Mutating a minibinder against a MerR family regulator

The target is a MerR family transcriptional regulator from Alphaproteobacteria.

Target sequence: MTEVTTVHVLVGISRLAEMTGSTARALRHYEDAGLVRPHRTAAGVRQFTPAQCDLVAMIVRLRRCDLPLDVIRSLLTETCSDAERQTRLQAVLNERAQDLERKLKLVTATLKEAA

Starting binder sequence: MSEELTKEFAELEEKIKNKSPEEKFKEIKEMIEEFVKKHGISEEVAERVLSSFYEYFKDYVERGEDFGLFMFLFRLRYLQILSQ

Predicted complex (target, then binder):
């Protein structure tokens, strides 16, 4: 089944935090929230696979879009097809974009009234 | 190209979602190789895609990850590689 013999490239938590522009504390929180389950060495040190690094990068990106963690968890941990997940992602981001647009209009109107 | 790849992923996932890991590996590898040939993708880029597939698929099988999530993450990585 796994005929690939290449060494599995694993990344530690500090390096992953650096790569994604996050913090080790945030990444530990994502693990505690059930969003990612890294490997552990015998000494208990976290090691992330390439797929897990991409998953974390997505989580960090969605947090920067100001999405609540429970929304991100639902999006990434619920069993569904690739196509369904992509549709859900687009819907969540579209809703967020609309909310930000409404807030921008309010800020702009308030600024105009203060002039 | 990205819309074609996304359509191929959706069709393949539906076809193979209930098949053995061995059959899933074979079918996905074949889809990648056929796409590479069809679009004249360089050997260097093709090797990066296949290497990523091998790593992601190994993780999916060994950790018991959701197949749909694997397909989602791998498709995004695949598209990223192609965009370079």
């Amino acid at each position: 089944m796994t005929e690939v013999t290449t060494v599995h490239v694993l990344v530690g938590i500090s390096r992953l935090a650096e790569m994604t522009g996050s913090t080790a504390r945030a990444l530990r929180h994502y693990e505690d929230a059930g969003l990612v389950r890294p490997h552990r060495t015998a000494a208990g040190v976290r090691q992330f696979t390439p797929a897990q690094c991409d998953l974390v990068a997505m989580i960090v990106r969605l947090r920067r879009c100001d999405l609540p963690l429970d929304v991100i968890r639902s999006l990434l941990t619920e069993t569904c097809s690739d196509a369904e997940r992509q549709t859900r992602l687009q819907a969540v981001l579209n809703e967020r974009a609309q909310d930000l647009e409404r807030k921008l209009k309010l800020v702009t109107a308030t600024l105009k009234e203060a002039a | 190209m990205s819309e074609e790849l996304t359509k191929e992923f959706a069709e393949l996932e539906e076809k193979i979602k209930n098949k053995s890991p061995e059959e899933k590996f074979k079918e996905i590898k074949e889809m990648i190789e056929e796409f590479v040939k069809k679009h004249g993708i360089s050997e260097e880029v093709a090797e990066r895609v296949l290497s990523s597939f091998y790593e992601y698929f190994k993780d999916y099988v060994e950790r018991g990850e959701d197949f749909g999530l694997f397909m989602f993450l791998f498709r995004l990585r695949y598209l990223q590689i192609l965009s370079q």

All structures and changes in binding described here are computed, and none has been measured.

1. Binder Glu55 hydrogen-bonds to target His8, Arg63 to target Arg37 and His39, and Arg75 to target Gln86, while also forming a salt bridge with target Asp82. Is mutating Glu55 to Leu, Arg63 to Gln and Arg75 to Ser an upgrade or a downgrade for binding? Prediction: A large downgrade. Of those bonds, only the one to His39 survives. Serine is too short to replace Arg75's salt bridge, a plausible cost, though the three effects cannot be separated.

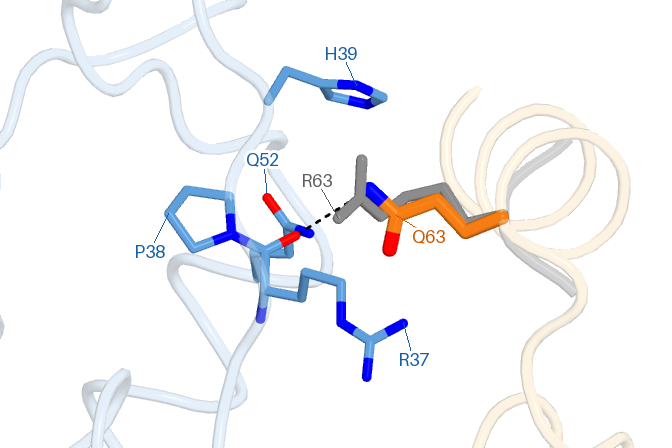
Arg63 to Gln near target Arg37 and His39, with the old side chain gray, the new one orange and target residues blue. Here and below, any dashes link polar atoms that lie close in one sampled model; some don't hold up in repeat predictions, and the text doesn't count them.

2. Binder Phe72 packs against target Met58, Asp82, Arg85 and Leu89, Gly68 grazes target residues 80 to 82 and Arg85, and Arg63 meets target Arg37 and His39. Is binding impaired by Arg63 to Asn, Gly68 to Arg and Phe72 to Lys? Prediction: Yes, severely. The binder docks differently, and none of the new residues holds a steady contact. Lysine's charge probably suits Phe72's partly oily site poorly.

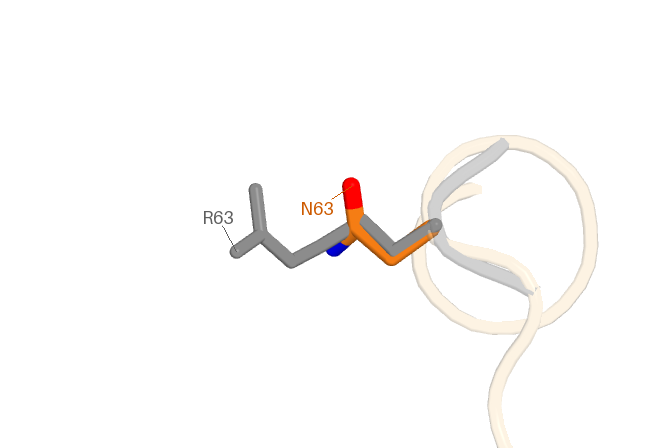
Arg63 to Asn, with no target residue near enough to draw.

3. Binder Tyr56 lies against target Pro50, Ala51 and Asp54, while Asp66 and Leu69 meet target Arg85 through a salt bridge and packing, respectively. Are Tyr56 to Asp, Asp66 to Thr and Leu69 to Thr expected to increase affinity? Prediction: No; a steep decrease is expected. No reliable bound arrangement emerges. Removing the charge that pairs with Arg85 and adding a negative one near Asp54 may both contribute.

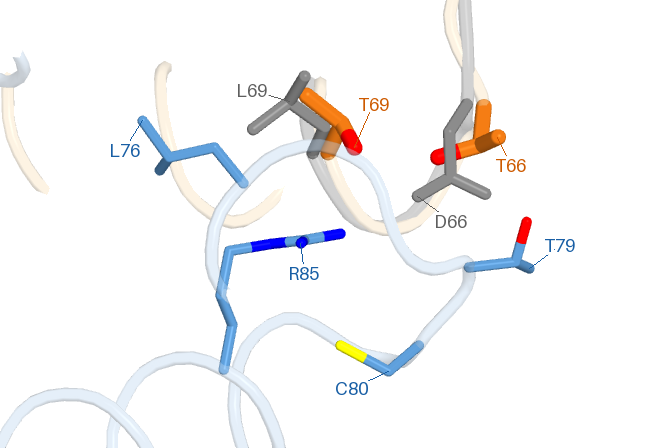
Leu69 to Thr and Asp66 to Thr near target Thr79 and Arg85.

4. Binder Lys58 brushes target His8, Leu69 packs against target Arg85, and Leu73 against target Leu55. What do Lys58 to Leu, Leu69 to Ile and Leu73 to His do to affinity? Prediction: They lower it sharply. The binder's placement becomes uncertain. Polar histidine may be a poor partner for the target's leucine, and isoleucine's branching may disturb the neighboring packing.

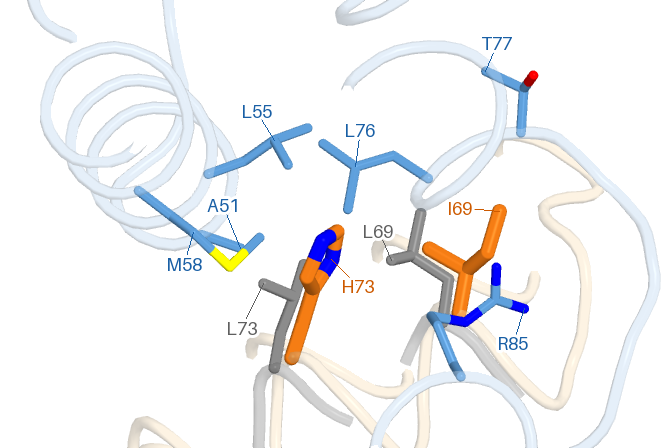
Leu69 to Ile and Leu73 to His near target Leu55, Met58 and Arg85.

5. Binder Glu22 has no stable target contact, while Phe72 and Leu73, on the fourth helix, cover target Met58, Leu89 and Leu55. Do Glu22 to Lys, Phe72 to Gln and Leu73 to Gln upgrade or downgrade binding? Prediction: They downgrade it heavily. The binder adopts another orientation, with Lys22 pairing with target Glu3 and neither glutamine engaged. Losing two hydrophobic anchors is the likely cause.

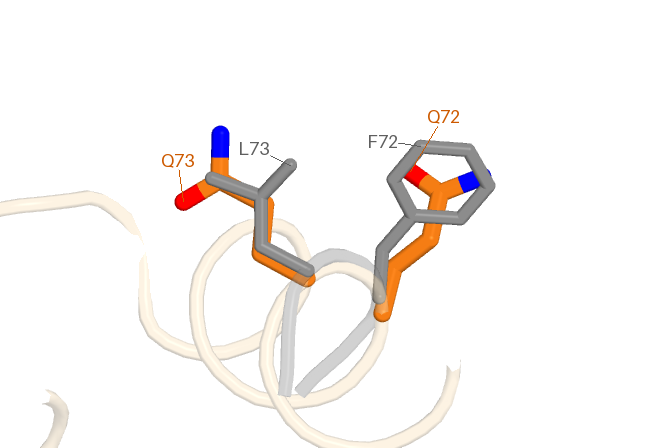
Phe72 to Gln and Leu73 to Gln, with no target residue within drawing range.

6. Binder Asp59 hydrogen-bonds to target Thr49, Asp66 pairs with target Arg85, and Phe72 sits against target Met58 and Leu89. Does binding suffer from Asp59 to Val, Asp66 to Ile and Phe72 to Tyr? Prediction: Yes, greatly. The model finds no convincing complex. Valine and isoleucine side chains cannot make the aspartates' polar bonds, which may explain it; tyrosine's share is unknown.

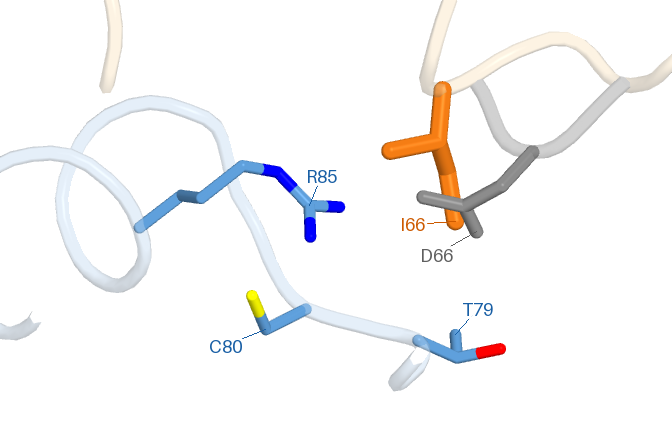
Asp66 to Ile beside target Thr79, Cys80 and Arg85.

7. Binder Glu22 makes no lasting contact, Tyr56 covers target Pro50, Ala51 and Asp54, and Phe72 lies between target Met58 and Arg85. Should Glu22 to Tyr, Tyr56 to Gly and Phe72 to Trp increase affinity? Prediction: No; little change is expected, and the starting design remains the running best. Tyr22 stays unengaged and Gly56 only skims Ala51, but Trp72 adds packing with target Leu76 and Gln86 and a hydrogen bond to the latter. The larger ring may offset the lost tyrosine.

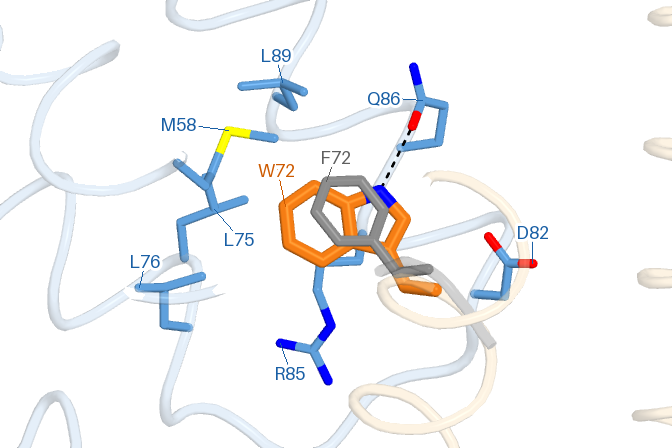
Phe72 to Trp among target Met58, Leu76, Arg85, Gln86 and Leu89.

8. Binder Lys58 grazes target His8, Asp59 bonds to target Thr49, and Arg63 to target Arg37 and His39. How do Lys58 to Tyr, Asp59 to Glu and Arg63 to Lys affect affinity? Prediction: They lower it. Tyr58 still only grazes His8, Glu59 adds a hydrogen bond to target Gln52, and Lys63 loses the bond to His39. These modest shifts do not clearly explain the decline.

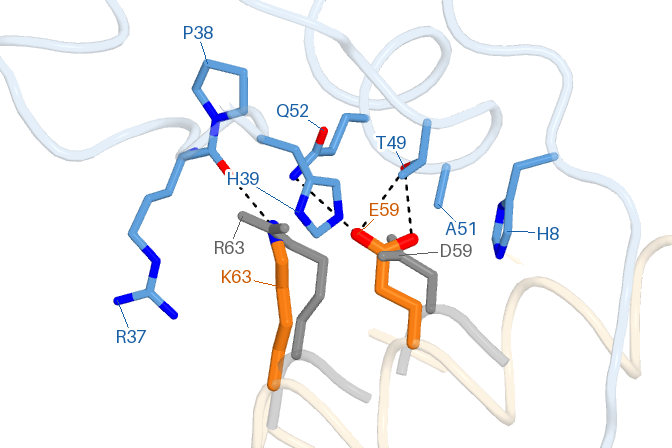
Arg63 to Lys and Asp59 to Glu near target Arg37, His39, Thr49 and Gln52.

9. Binder Glu43, on the third helix, has no steady contact with the target. Is Glu43 to Lys an upgrade or a downgrade for binding? Prediction: An upgrade, and this mutant becomes the running best. Lys43 makes no steady contact either, although binder Phe25 now packs against target Met1. The charge reversal may act indirectly, but the contacts leave the reason open.

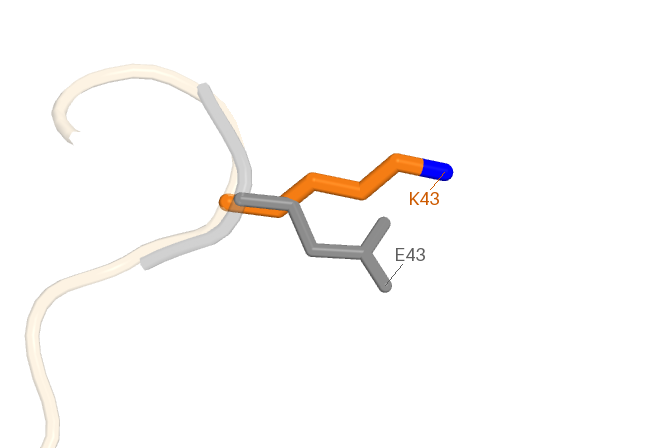
Glu43 to Lys, with no target residue close enough to show.

10. In the running best, binder Thr6 is unengaged, Glu55 skims target Thr6, Val7, His8 and Pro50, and Asp59 bonds to target Thr49. Is binding impaired by Thr6 to Arg, Glu55 to Gln and Asp59 to His? Prediction: Yes, badly. No dependable docking is found, so there are no new contacts to explain the loss.

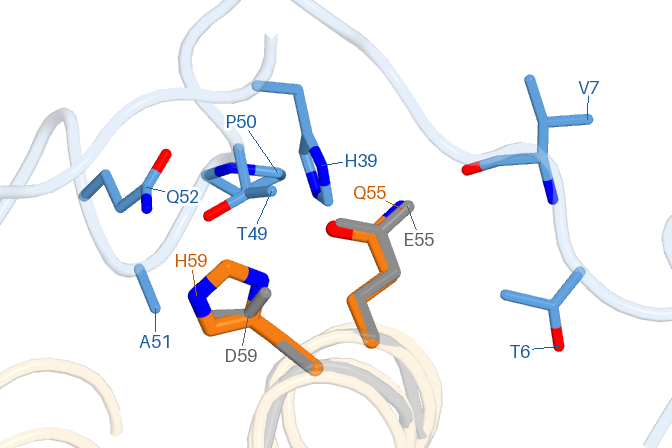
Asp59 to His and Glu55 to Gln near target Thr6, Thr49 and Pro50.

11. Binder Asp59 both packs against and hydrogen-bonds to target Thr49. Is Asp59 to His alone expected to increase affinity? Prediction: No; a large decrease is expected. His59 keeps the hydrogen bond and shifts its packing to target Ala51 and Gln52. The contacts do not account for the drop, but in this setting the single mutation is enough to cause it.

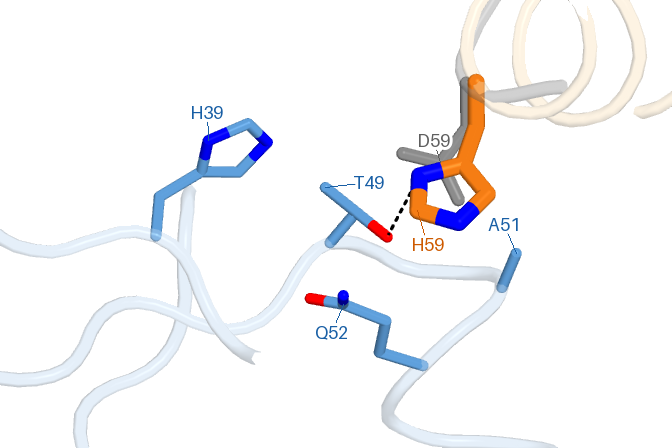
Asp59 to His near target His39, Thr49, Ala51 and Gln52.

12. Binder Glu55 lightly touches target Thr6 and Pro50, Gly68 lies near target Ser81, and Arg77 forms a salt bridge with target Asp54. What do Glu55 to Gln, Gly68 to Ala and Arg77 to Lys do to affinity? Prediction: They lower it greatly. Gln55 packs against Thr6 and Pro50, Ala68 meets Ser81, and Lys77 keeps the bridge. However, the binder shifts, with Tyr56 leaving Pro50 and Arg63 leaving target His39. Alanine's added methyl may be prying the surfaces apart.

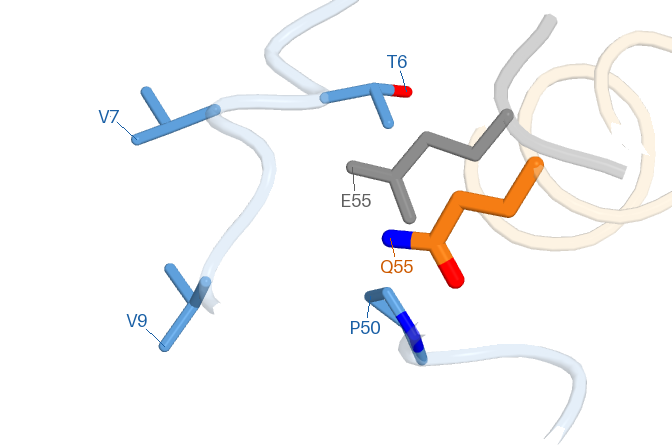
Glu55 to Gln near target Thr6, Val7, Val9 and Pro50.

13. Binder Glu55 skims target Pro50, Tyr56 packs against Pro50 and Ala51 and hydrogen-bonds to target Asp54, and Arg63 bonds to target Arg37 and His39. For binding, are Glu55 to Gln, Tyr56 to Phe and Arg63 to Ser an upgrade or a downgrade? Prediction: An upgrade, and all three join Lys43 in the running best. Gln55 packs against Pro50, and Phe56 against Pro50, Ala51 and Asp54. Ser63 has no steady contact, and binder Phe25 leaves target Met1. Closer packing around Pro50 may outweigh the lost bonds, though no mutation earns individual credit.

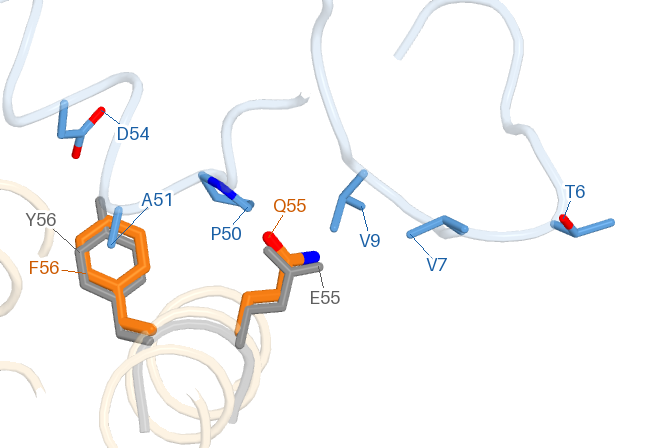
Tyr56 to Phe and Glu55 to Gln around target Pro50, Ala51 and Asp54.

14. Binder Asp59 still bonds to target Thr49, Asp66 pairs with target Arg85, and Phe72 packs against target Met58 and Leu89. Do Asp59 to Leu, Asp66 to Lys and Phe72 to Trp impair binding? Prediction: Yes, drastically. The binder finds no trustworthy position. Since mutant 7 tolerated Trp72, the likelier causes are Lys66 repelling Arg85 and Leu59 lacking a hydrogen-bonding side chain.

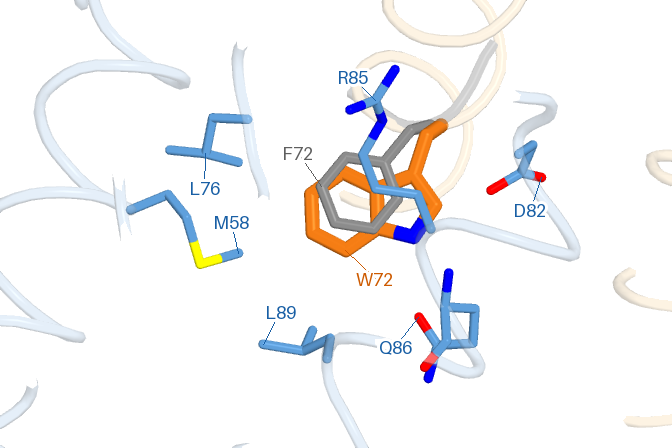
Phe72 to Trp near target Met58, Arg85, Gln86 and Leu89.

15. Binder Thr6, on the first helix, and Leu79, on the fourth, lack steady contacts, while Asp59 holds target Thr49. Are Thr6 to Arg, Asp59 to His and Leu79 to Gln expected to increase affinity? Prediction: Yes, an increase is expected, making this the running best. Arg6 reaches target Gln86, His59 keeps Thr49 and adds target Ala51 and Gln52, and Gln79 stays unengaged. The extra packing may help, but mutant 10 also carried Arg6 and His59, and mutant 11 carried His59, so their effect apparently depends on the surrounding sequence.

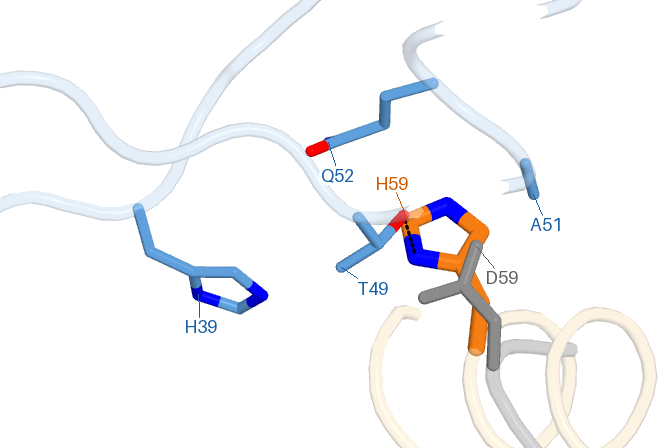
Asp59 to His beside target Thr49, Ala51 and Gln52.

16. Binder Gln55 now hydrogen-bonds to the backbone of target Val7 and packs against target Pro50, Leu69 meets target Arg85, and Leu76 brushes target Met58 and Gln86. What happens to affinity with Gln55 to Leu, Leu69 to Val and Leu76 to Ile? Prediction: It falls steeply. No credible complex forms. Leucine cannot supply glutamine's hydrogen bond, and valine and isoleucine, which branch near the backbone, may fit the helix less well.

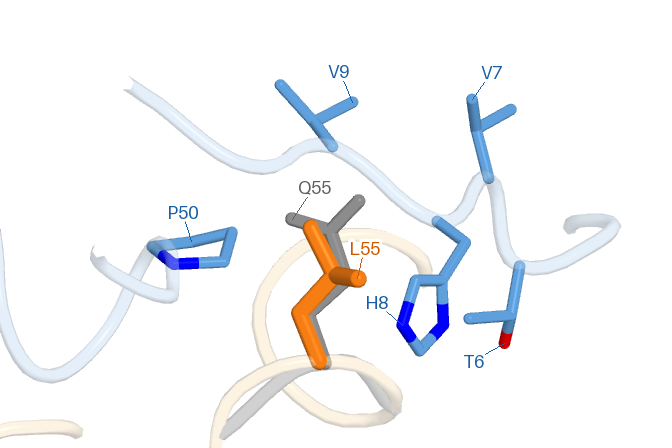
Gln55 to Leu near target Val7, His8 and Pro50.

17. Binder His59 hydrogen-bonds to target Thr49 and packs against it, Ala51 and Gln52. Is His59 to Asn an upgrade or a downgrade for binding? Prediction: Neither; a sideways move, so His59 stays. Asn59 retains the Thr49 bond and the Ala51 contact, suggesting that histidine's wider packing adds little.

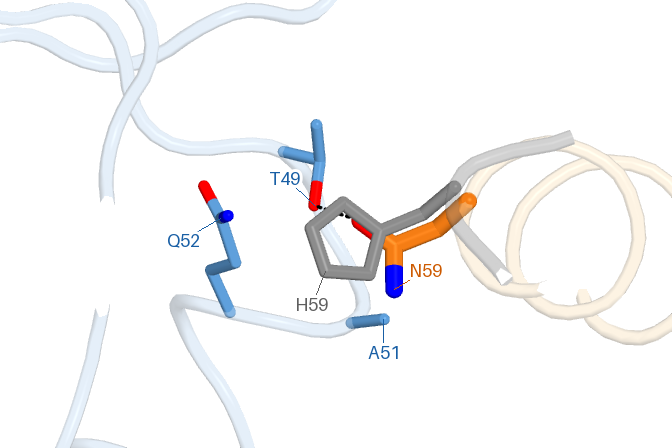
His59 to Asn near target Thr49, Ala51 and Gln52.

The best design overall is mutant 15, predicted to bind far better than the start. It carries Thr6 to Arg, Glu43 to Lys, Glu55 to Gln, Tyr56 to Phe, Asp59 to His, Arg63 to Ser and Leu79 to Gln.

Final binder sequence: MSEELRKEFAELEEKIKNKSPEEKFKEIKEMIEEFVKKHGISKEVAERVLSSFYQFFKHYVESGEDFGLFMFLFRLRYQQILSQ

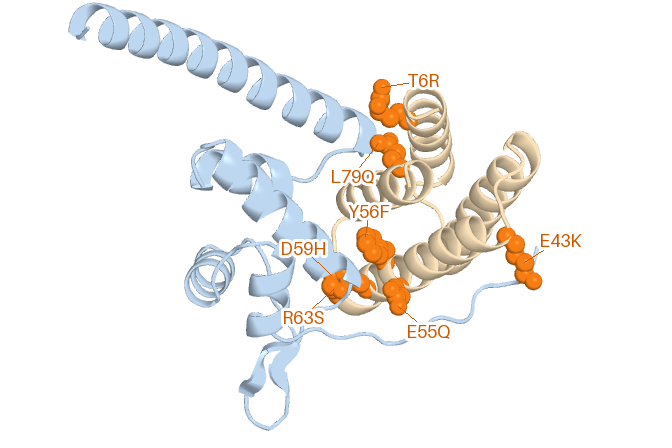
The final complex, with the target pale blue, the binder pale orange and the mutated side chains as orange spheres.

What does this target want from a binder? The predictions favor a large hydrophobic ring at binder position 72, against target Met58 and Leu89, with leucines at 69 and 73 against target Arg85 and Leu55. They favor keeping the salt bridges from binder Asp66, Arg75 and Arg77 to target Arg85, Asp82 and Asp54, respectively. On the binder's third helix, they favor Gln55 and Phe56 around target Pro50, and a hydrogen-bonding residue at 59 for target Thr49, with the best choice depending on context. Binder Lys43 is favored without a direct contact, and Arg63 appears dispensable.

The predictions argue against lysine or glutamine at binder position 72, polar residues at 73, added bulk at 68, losing the negative charge at 66, and purely hydrophobic side chains at 55 or 59. Most of this evidence comes from combined mutations, so each individual preference remains an inference.